Mutations in a minibinder against the fimbrin CH domain

The target is a calponin-homology (CH) domain of Schizosaccharomyces pombe fimbrin: EEERREFIKHINSVLAGDPDVGSRVPINTETFEFFDQCKDGLILSKLINDSVPDTIDERVLNKQRNNKPLDNFKCIENNNVVINSAKAMGGISITNIGAGDILEGREHLILGLVWQIIRRGL

The starting binder has 69 residues: DAPRELYLLGKRMFSLFKLAIEKGSESSKKKFYDFIEAMEPTIKEYGFKDDGELFQWYLENKEELKKFQ

Folding the sequences together gives this model.
Amino acid sequence: EEERREFIKHINSVLAGDPDVGSRVPINTETFEFFDQCKDGLILSKLINDSVPDTIDERVLNKQRNNKPLDNFKCIENNNVVINSAKAMGGISITNIGAGDILEGREHLILGLVWQIIRRGL
Amino acid sequence: DAPRELYLLGKRMFSLFKLAIEKGSESSKKKFYDFIEAMEPTIKEYGFKDDGELFQWYLENKEELKKFQ
Repeated sequence: EEERREFIKHINSVLAGDPDVGSRVPINTETFEFFDQCKDGLILSKLINDSVPDTIDERVLNKQRNNKPLDNFKCIENNNVVINSAKAMGGISITNIGAGDILEGREHLILGLVWQIIRRGL
Repeated sequence: DAPRELYLLGKRMFSLFKLAIEKGSESSKKKFYDFIEAMEPTIKEYGFKDDGELFQWYLENKEELKKFQ
């Protein structure tokens, strides 16, 4: 709970004004909507690039158009980019989390990944 | 015992991490990294691959361990 709140606060701070996801920020720290916001992979992709600039070529990401939610297949494509890029960053040990877990909103798996991404950028 | 020690270790890791992201200073970041580096042998002795695996365990178990302290 405290960990979720602190991660969301950090994410809100570093993604404010982002051209792709900035309208979704600030994410409510007192609810679990963060996990729903992570499902399309865009929040986590941007967090990766904040931690290690230019890790993800953002042109490969499926992006929301006309405020229409991405379908599940486009979400999985983005989350595969998240997982593969996190593995490639160095200093990150990705165990037991895949793109499907992010799509399913698996809370502790997502928070464990966020820990490693933010830590890598410190 | 081992579960209590792991809980306290995870709690300390997060406390230093929180300070590092809140202050953003090089000294707070260094304190965090120095702690992780110093604790690496202990983390591996408990059977975790690294601090990330320990933190995952901490997240999954902390509520149960809080109740029994």

The site is mostly helical. The target offers hydrophobic surface at Phe7, Leu111, Trp115, Ile118 and Leu122, acidic side chains at Glu2, Glu3 and Glu6, and further polar groups at His108, Gln116 and Arg119. All structures here are modeled, so every effect on binding is a prediction rather than a measurement.

Changing the binder's phenylalanine 14 to arginine and alanine 20 to histidine is predicted to disfavor binding strongly. Phe14 originally lies against target Glu2, Glu3, Glu6 and Phe7, while Ala20 grazes target Leu122. The mutant cannot be placed reliably, so its contacts are unknown and neither mutation can be singled out. The starting sequence remains the working design.

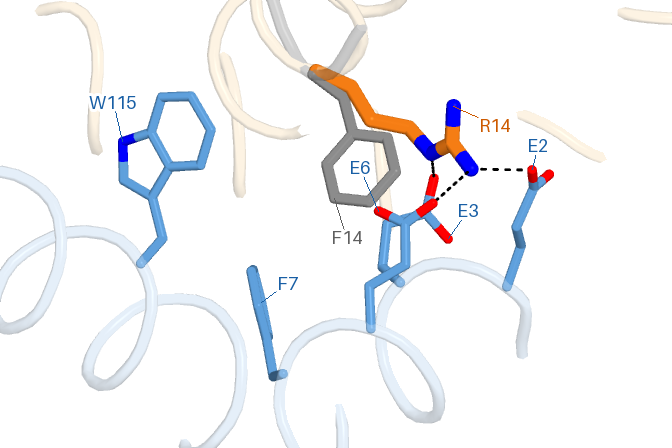
Phenylalanine 14 to arginine, with the old side chain gray, the new one orange, and target Glu2, Glu3, Glu6, Phe7 and Trp115 blue. Throughout, dashed lines are the polar contacts of just the one model drawn; the text follows the consensus of the predictions, so the two can differ.

Mutating lysine 62 to arginine leaves predicted affinity about as it is. Either side chain rests against target Glu3 from helix 3 and forms a salt bridge with it, suggesting that both positive groups serve. Binder Asp51 loses its hydrogen bond to target Trp115 without evident net cost. Lysine stays.

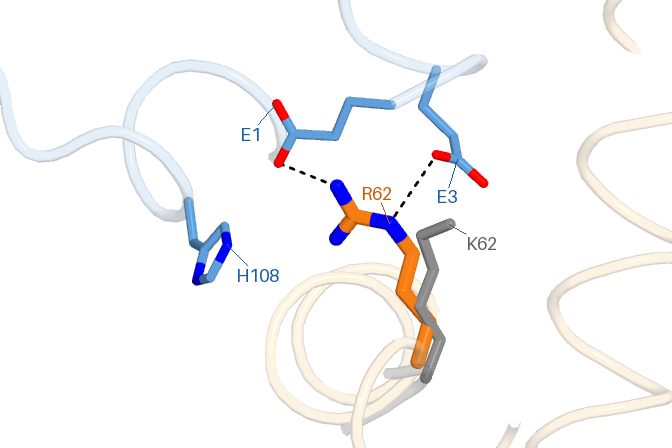
Lysine 62 to arginine, beside target Glu1, Glu3 and His108.

For modeled binding, glutamate 22 to methionine is roughly neutral. It removes a negative charge from helix 1 near target Glu6, but methionine finds no lasting partner. The repulsion apparently costs little, and the mutation is not kept.

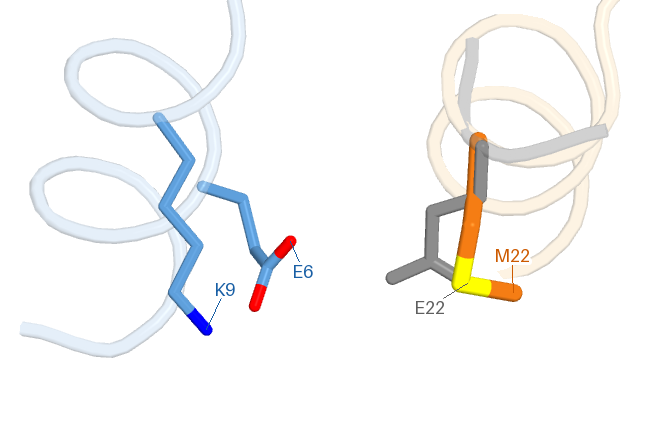
Glutamate 22 to methionine, near target Glu6 and Lys9.

Against the working design, phenylalanine 17 to methionine with phenylalanine 55 to leucine is predicted to bind worse. In helix 1, Met17 still meets target Phe7, Trp115 and Ile118 but no longer Arg119 or Leu122. In helix 3, Leu55 keeps target Trp115 and loses Glu3 and Phe7. Both positions cover less of the target, so either could contribute, and the pair is dropped.

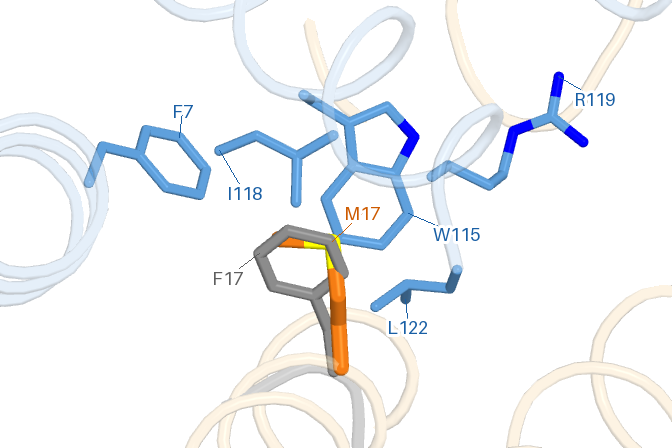
Phenylalanine 17 to methionine, among target Phe7, Trp115, Ile118, Arg119 and Leu122.

For this binder, phenylalanine 55 to leucine alone hinders predicted binding. The aromatic ring spans target Glu3, Phe7 and Trp115, whereas leucine reaches only Trp115. Being hydrophobic seems insufficient without the ring's length and flat face. This mutation could account for the previous design's loss, and Phe55 stays.

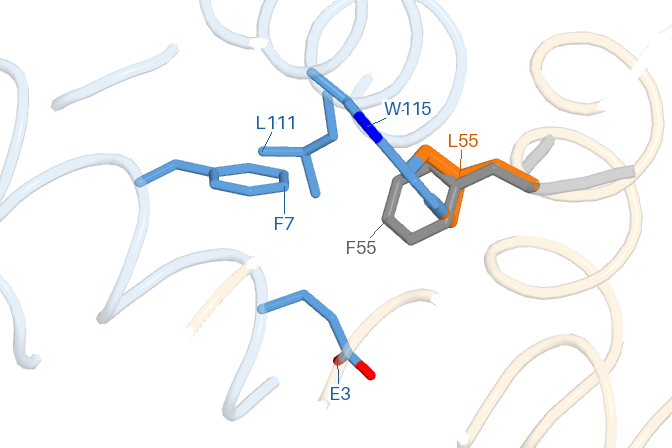
Phenylalanine 55 to leucine, with target Glu3, Phe7, Leu111 and Trp115.

Taken on its own, phenylalanine 14 to lysine appears to disfavor binding in the model. Lysine forms a salt bridge with target Glu2 and still touches Glu3, but gives up Glu6 and Phe7. Binder Tyr58 also loses its hydrogen bond to target Glu3. A charge pair probably cannot repay the lost ring packing, even in these acidic surroundings, so Phe14 remains.

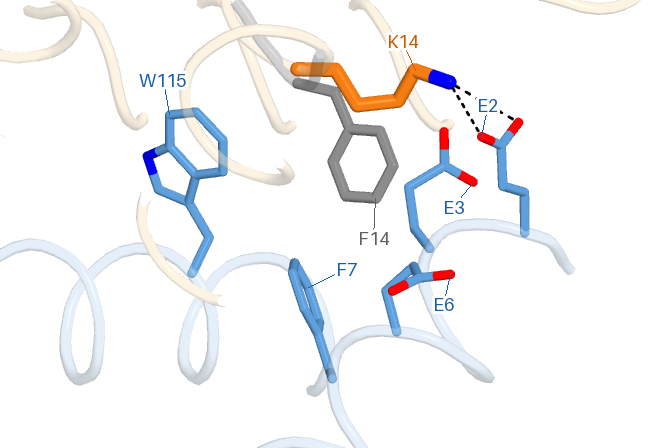
Phenylalanine 14 to lysine, facing target Glu2, Glu3, Glu6 and Phe7.

Combining lysine 29 to phenylalanine with phenylalanine 55 to leucine greatly weakens predicted affinity. Position 29, in helix 2, touches target Leu122 before and after, while Leu55 again holds only target Trp115. Binder Phe14 loses target Glu2, although binder Gln56 gains contacts with target Asn96 and His108. The drop exceeds that for Leu55 alone, suggesting an added cost from Phe29 that its own contacts do not explain. Neither is kept.

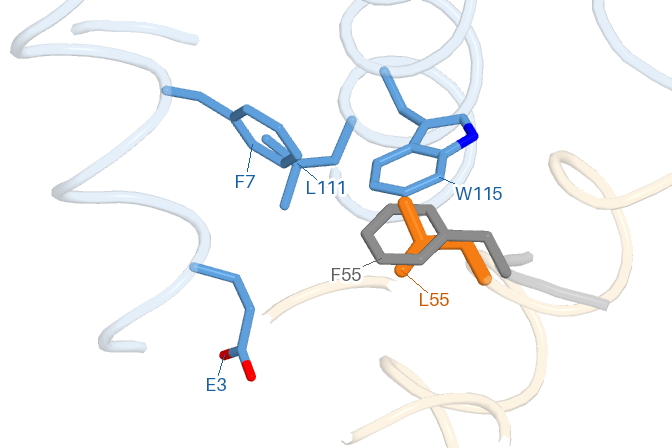
Phenylalanine 55 to leucine, beside target Glu3, Phe7, Leu111 and Trp115.

For predicted binding, phenylalanine 17 to methionine with glycine 52 to alanine is beneficial. Here the flexible methionine retains the ring's partners, target Phe7, Trp115, Ile118, Arg119 and Leu122. Gly52 only skims target Trp115, Gln116 and Arg119, whereas alanine settles against Gln116 and may also steady helix 3. Binder Ala20 and Tyr33 gain packing against target Leu122 and Arg119, respectively. Neither mutation is tested alone, so the credit belongs to the pair, and both enter the working design.

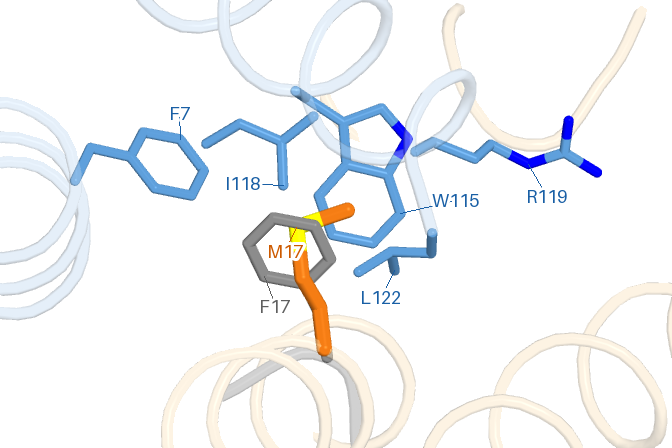
Phenylalanine 17 to methionine, with target Phe7, Trp115, Ile118, Arg119 and Leu122.

Relative to this working design, methionine 13 to leucine with lysine 18 to asparagine is computed to bind worse. Leu13 preserves the contact with target Trp115. Asn18 still touches target Glu6 but, lacking a charge, forfeits the salt bridges to Glu2 and Glu6. Among other shifts, binder Asp51 loses its hydrogen bond to target Trp115, and binder Phe55 parts from target Glu3. Lost charge pairing is a plausible cause, though Leu13 may contribute. Both are discarded.

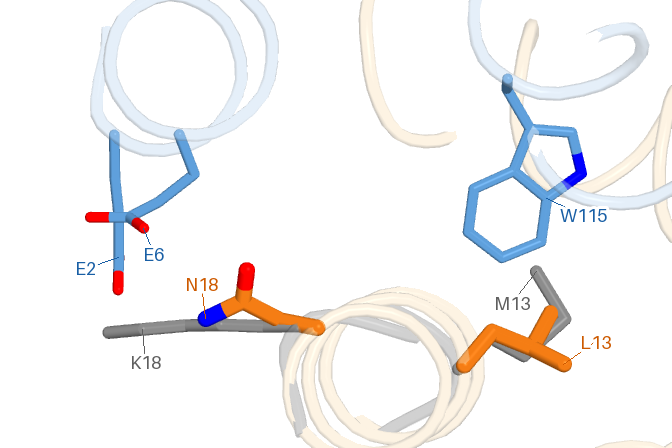
Lysine 18 to asparagine and methionine 13 to leucine, with target Glu2, Glu6 and Trp115.

In the binder carrying Met17 and Ala52, phenylalanine 55 to leucine severely hinders predicted binding. Leucine again loses target Glu3 and Phe7, and now binder Met17 also slips off that phenylalanine. Binder Phe14 and Tyr33 lose packing against target Glu2 and Arg119, respectively. The ring at 55 may matter more once the ring at 17 is gone, and it is retained.

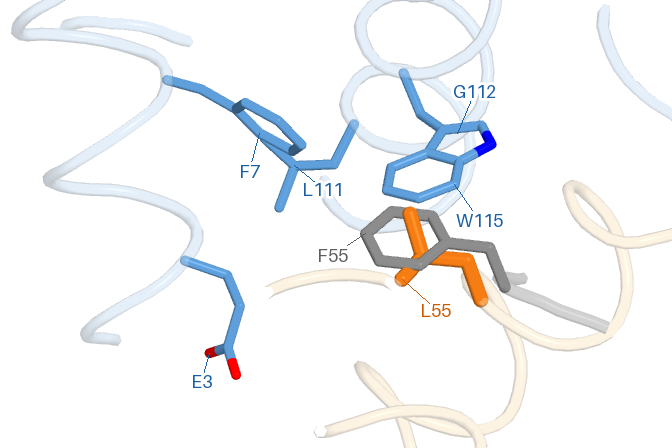
Phenylalanine 55 to leucine, near target Glu3, Phe7, Leu111, Gly112 and Trp115.

By itself, alanine 52 to proline appears to disfavor modeled binding strongly. Alanine sits against target Gln116, but the proline design yields no dependable bound arrangement. Proline lacks the backbone amide hydrogen used in helical hydrogen bonds, and may distort helix 3 or crowd this close approach. Ala52 stays.

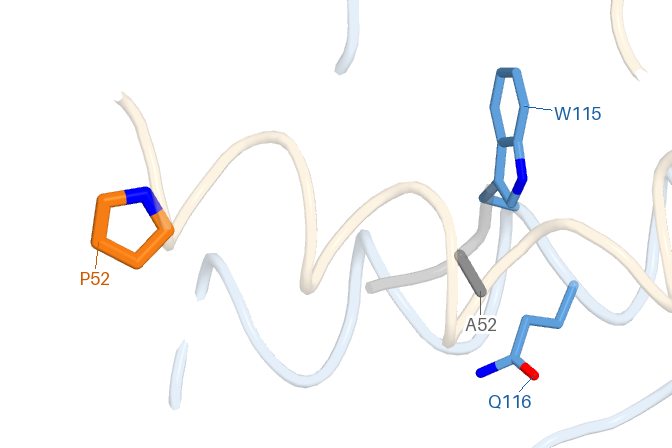
Alanine 52 to proline, overlaid on the earlier design's pose beside target Trp115 and Gln116.

Mutating isoleucine 21 to tryptophan leaves expected affinity essentially unchanged. Isoleucine touches target His10 from helix 1, and the larger indole adds target Glu6, Phe7 and Ile118. However, binder Met17 loses target Phe7, and binder Phe14 and Lys18 lose their contacts with target Glu2. The gains seem to come at the neighbors' expense, and isoleucine remains.

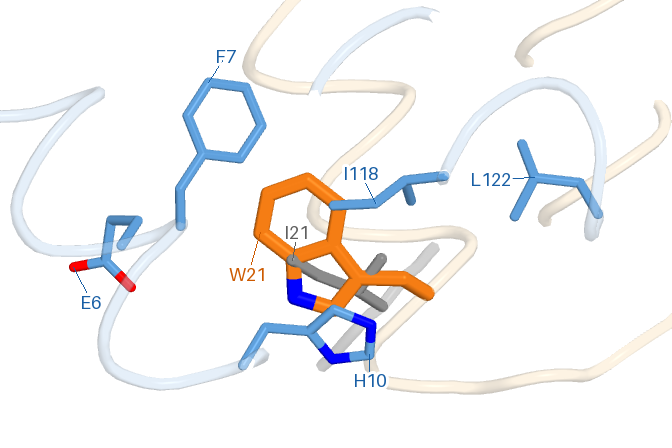
Isoleucine 21 to tryptophan, among target Glu6, Phe7, His10, Ile118 and Leu122.

For computed binding, glutamate 22 to threonine with phenylalanine 55 to leucine is detrimental. Threonine removes the like charge near target Glu6 but makes no stable contact, and Leu55 again reaches only target Trp115. Binder Gln56 shifts its hydrogen bond from target His108 to Asn96. The loss is milder than with Leu55 alone in this working design, so Thr22 may compensate in part, but the pair is dropped.

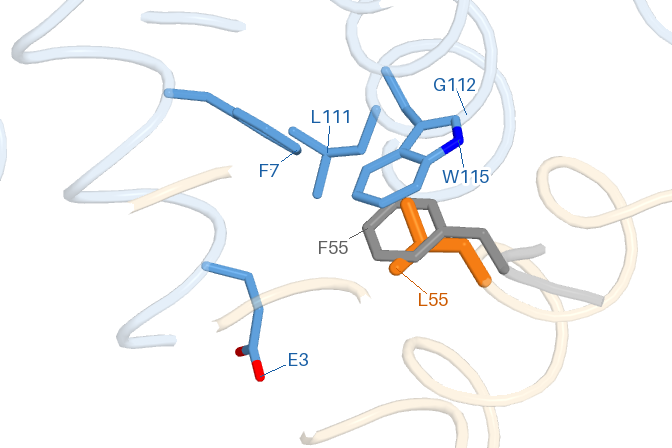
Phenylalanine 55 to leucine, facing target Glu3, Phe7, Leu111, Gly112 and Trp115.

Compared with the working design, phenylalanine 55 to isoleucine gives worse predicted binding. Like leucine, it keeps target Trp115 and misses Glu3 and Phe7. Binder Phe14 trades target Glu2 and Glu6 for Trp115, and binder Lys18 loses its salt bridge to target Glu2. Different branching apparently cannot replace the ring's reach, so Phe55 stays.

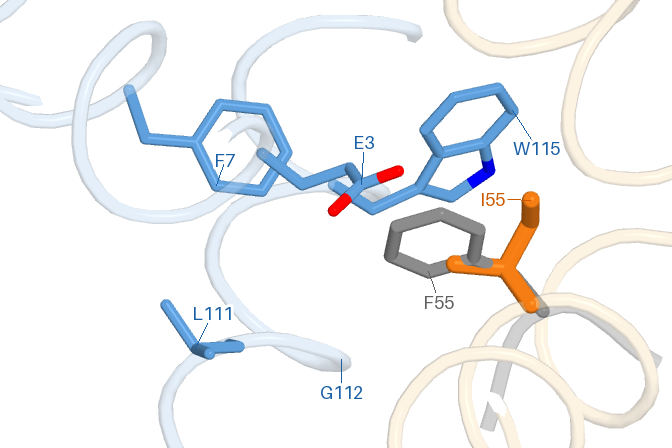
Phenylalanine 55 to isoleucine, with target Glu3, Phe7, Leu111, Gly112 and Trp115.

For this binder, glutamine 56 to valine helps predicted binding. Glutamine, in helix 3, hydrogen-bonds to the backbone of target His108 and leans on His108 and Leu109, while valine merely brushes target His108 and Gly112. The contacts do not explain the gain. One possibility is that immobilizing and desolvating glutamine costs more than its hydrogen bond returns. Val56 joins the working design.

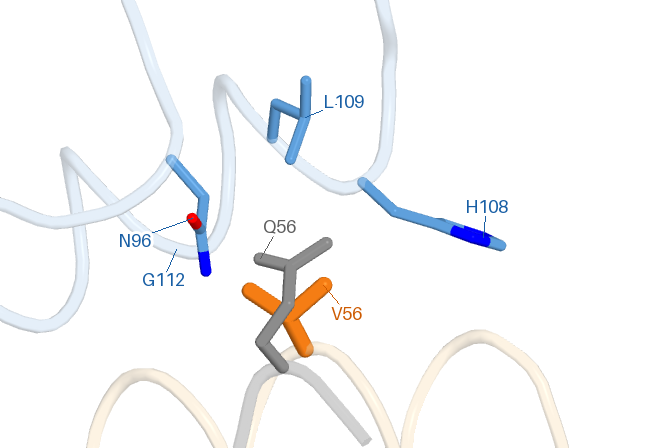
Glutamine 56 to valine, near target Asn96, His108, Leu109 and Gly112.

Taken together, glutamate 22 to arginine and glutamate 40 to leucine appear binding-neutral in the model. Arg22 turns repulsion from target Glu6 into a salt bridge, but approaches the positive target Lys9, and binder Lys18 loses its own bridge to that glutamate. One charge pair seems simply to replace another. Position 40, in helix 2, has no persistent target contact either way. Neither mutation is kept.

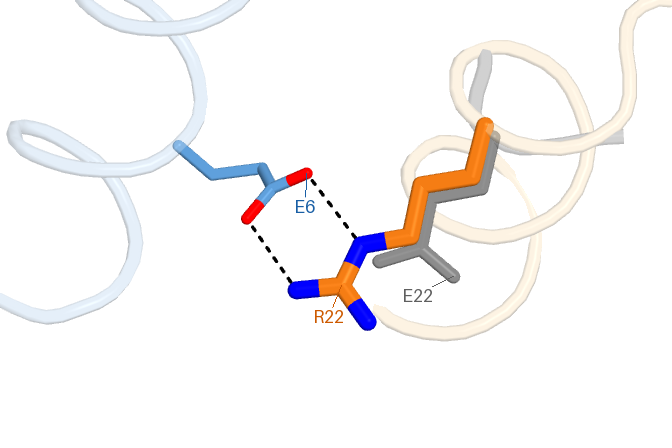
Glutamate 22 to arginine, beside target Glu6.

The best design carries phenylalanine 17 to methionine, glycine 52 to alanine and glutamine 56 to valine. Its interface is confidently modeled, and it is predicted to bind far better than the start: DAPRELYLLGKRMFSLMKLAIEKGSESSKKKFYDFIEAMEPTIKEYGFKDDAELFVWYLENKEELKKFQ

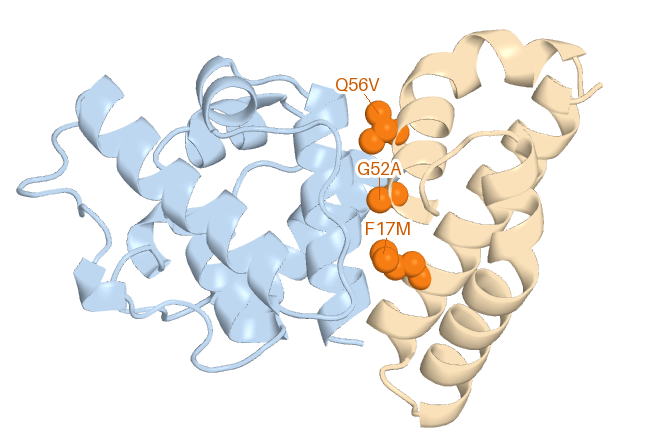
The final complex, with the target pale blue, the binder pale orange and side chains that differ from the start as orange spheres.

The predictions favor a binder that covers target Phe7 and Trp115, with phenylalanines at binder positions 14 and 55 and a hydrophobic side chain at 17. They favor methionine there paired with a small alanine at 52, and valine over glutamine at 56. Binder Phe32 and Tyr33, never varied, cover target Arg119 and Leu122. Around this core, the favored models pair binder Lys18 with target Glu2 and Glu6, a positive residue at 62 with target Glu3, and binder Asp51 with target Arg119. The predictions argue against leucine or isoleucine at 55, a positive charge at 14, proline at 52 and possibly loss of the charge at 18. Extra bulk at 21 or a changed charge at 22 brings no clear predicted gain.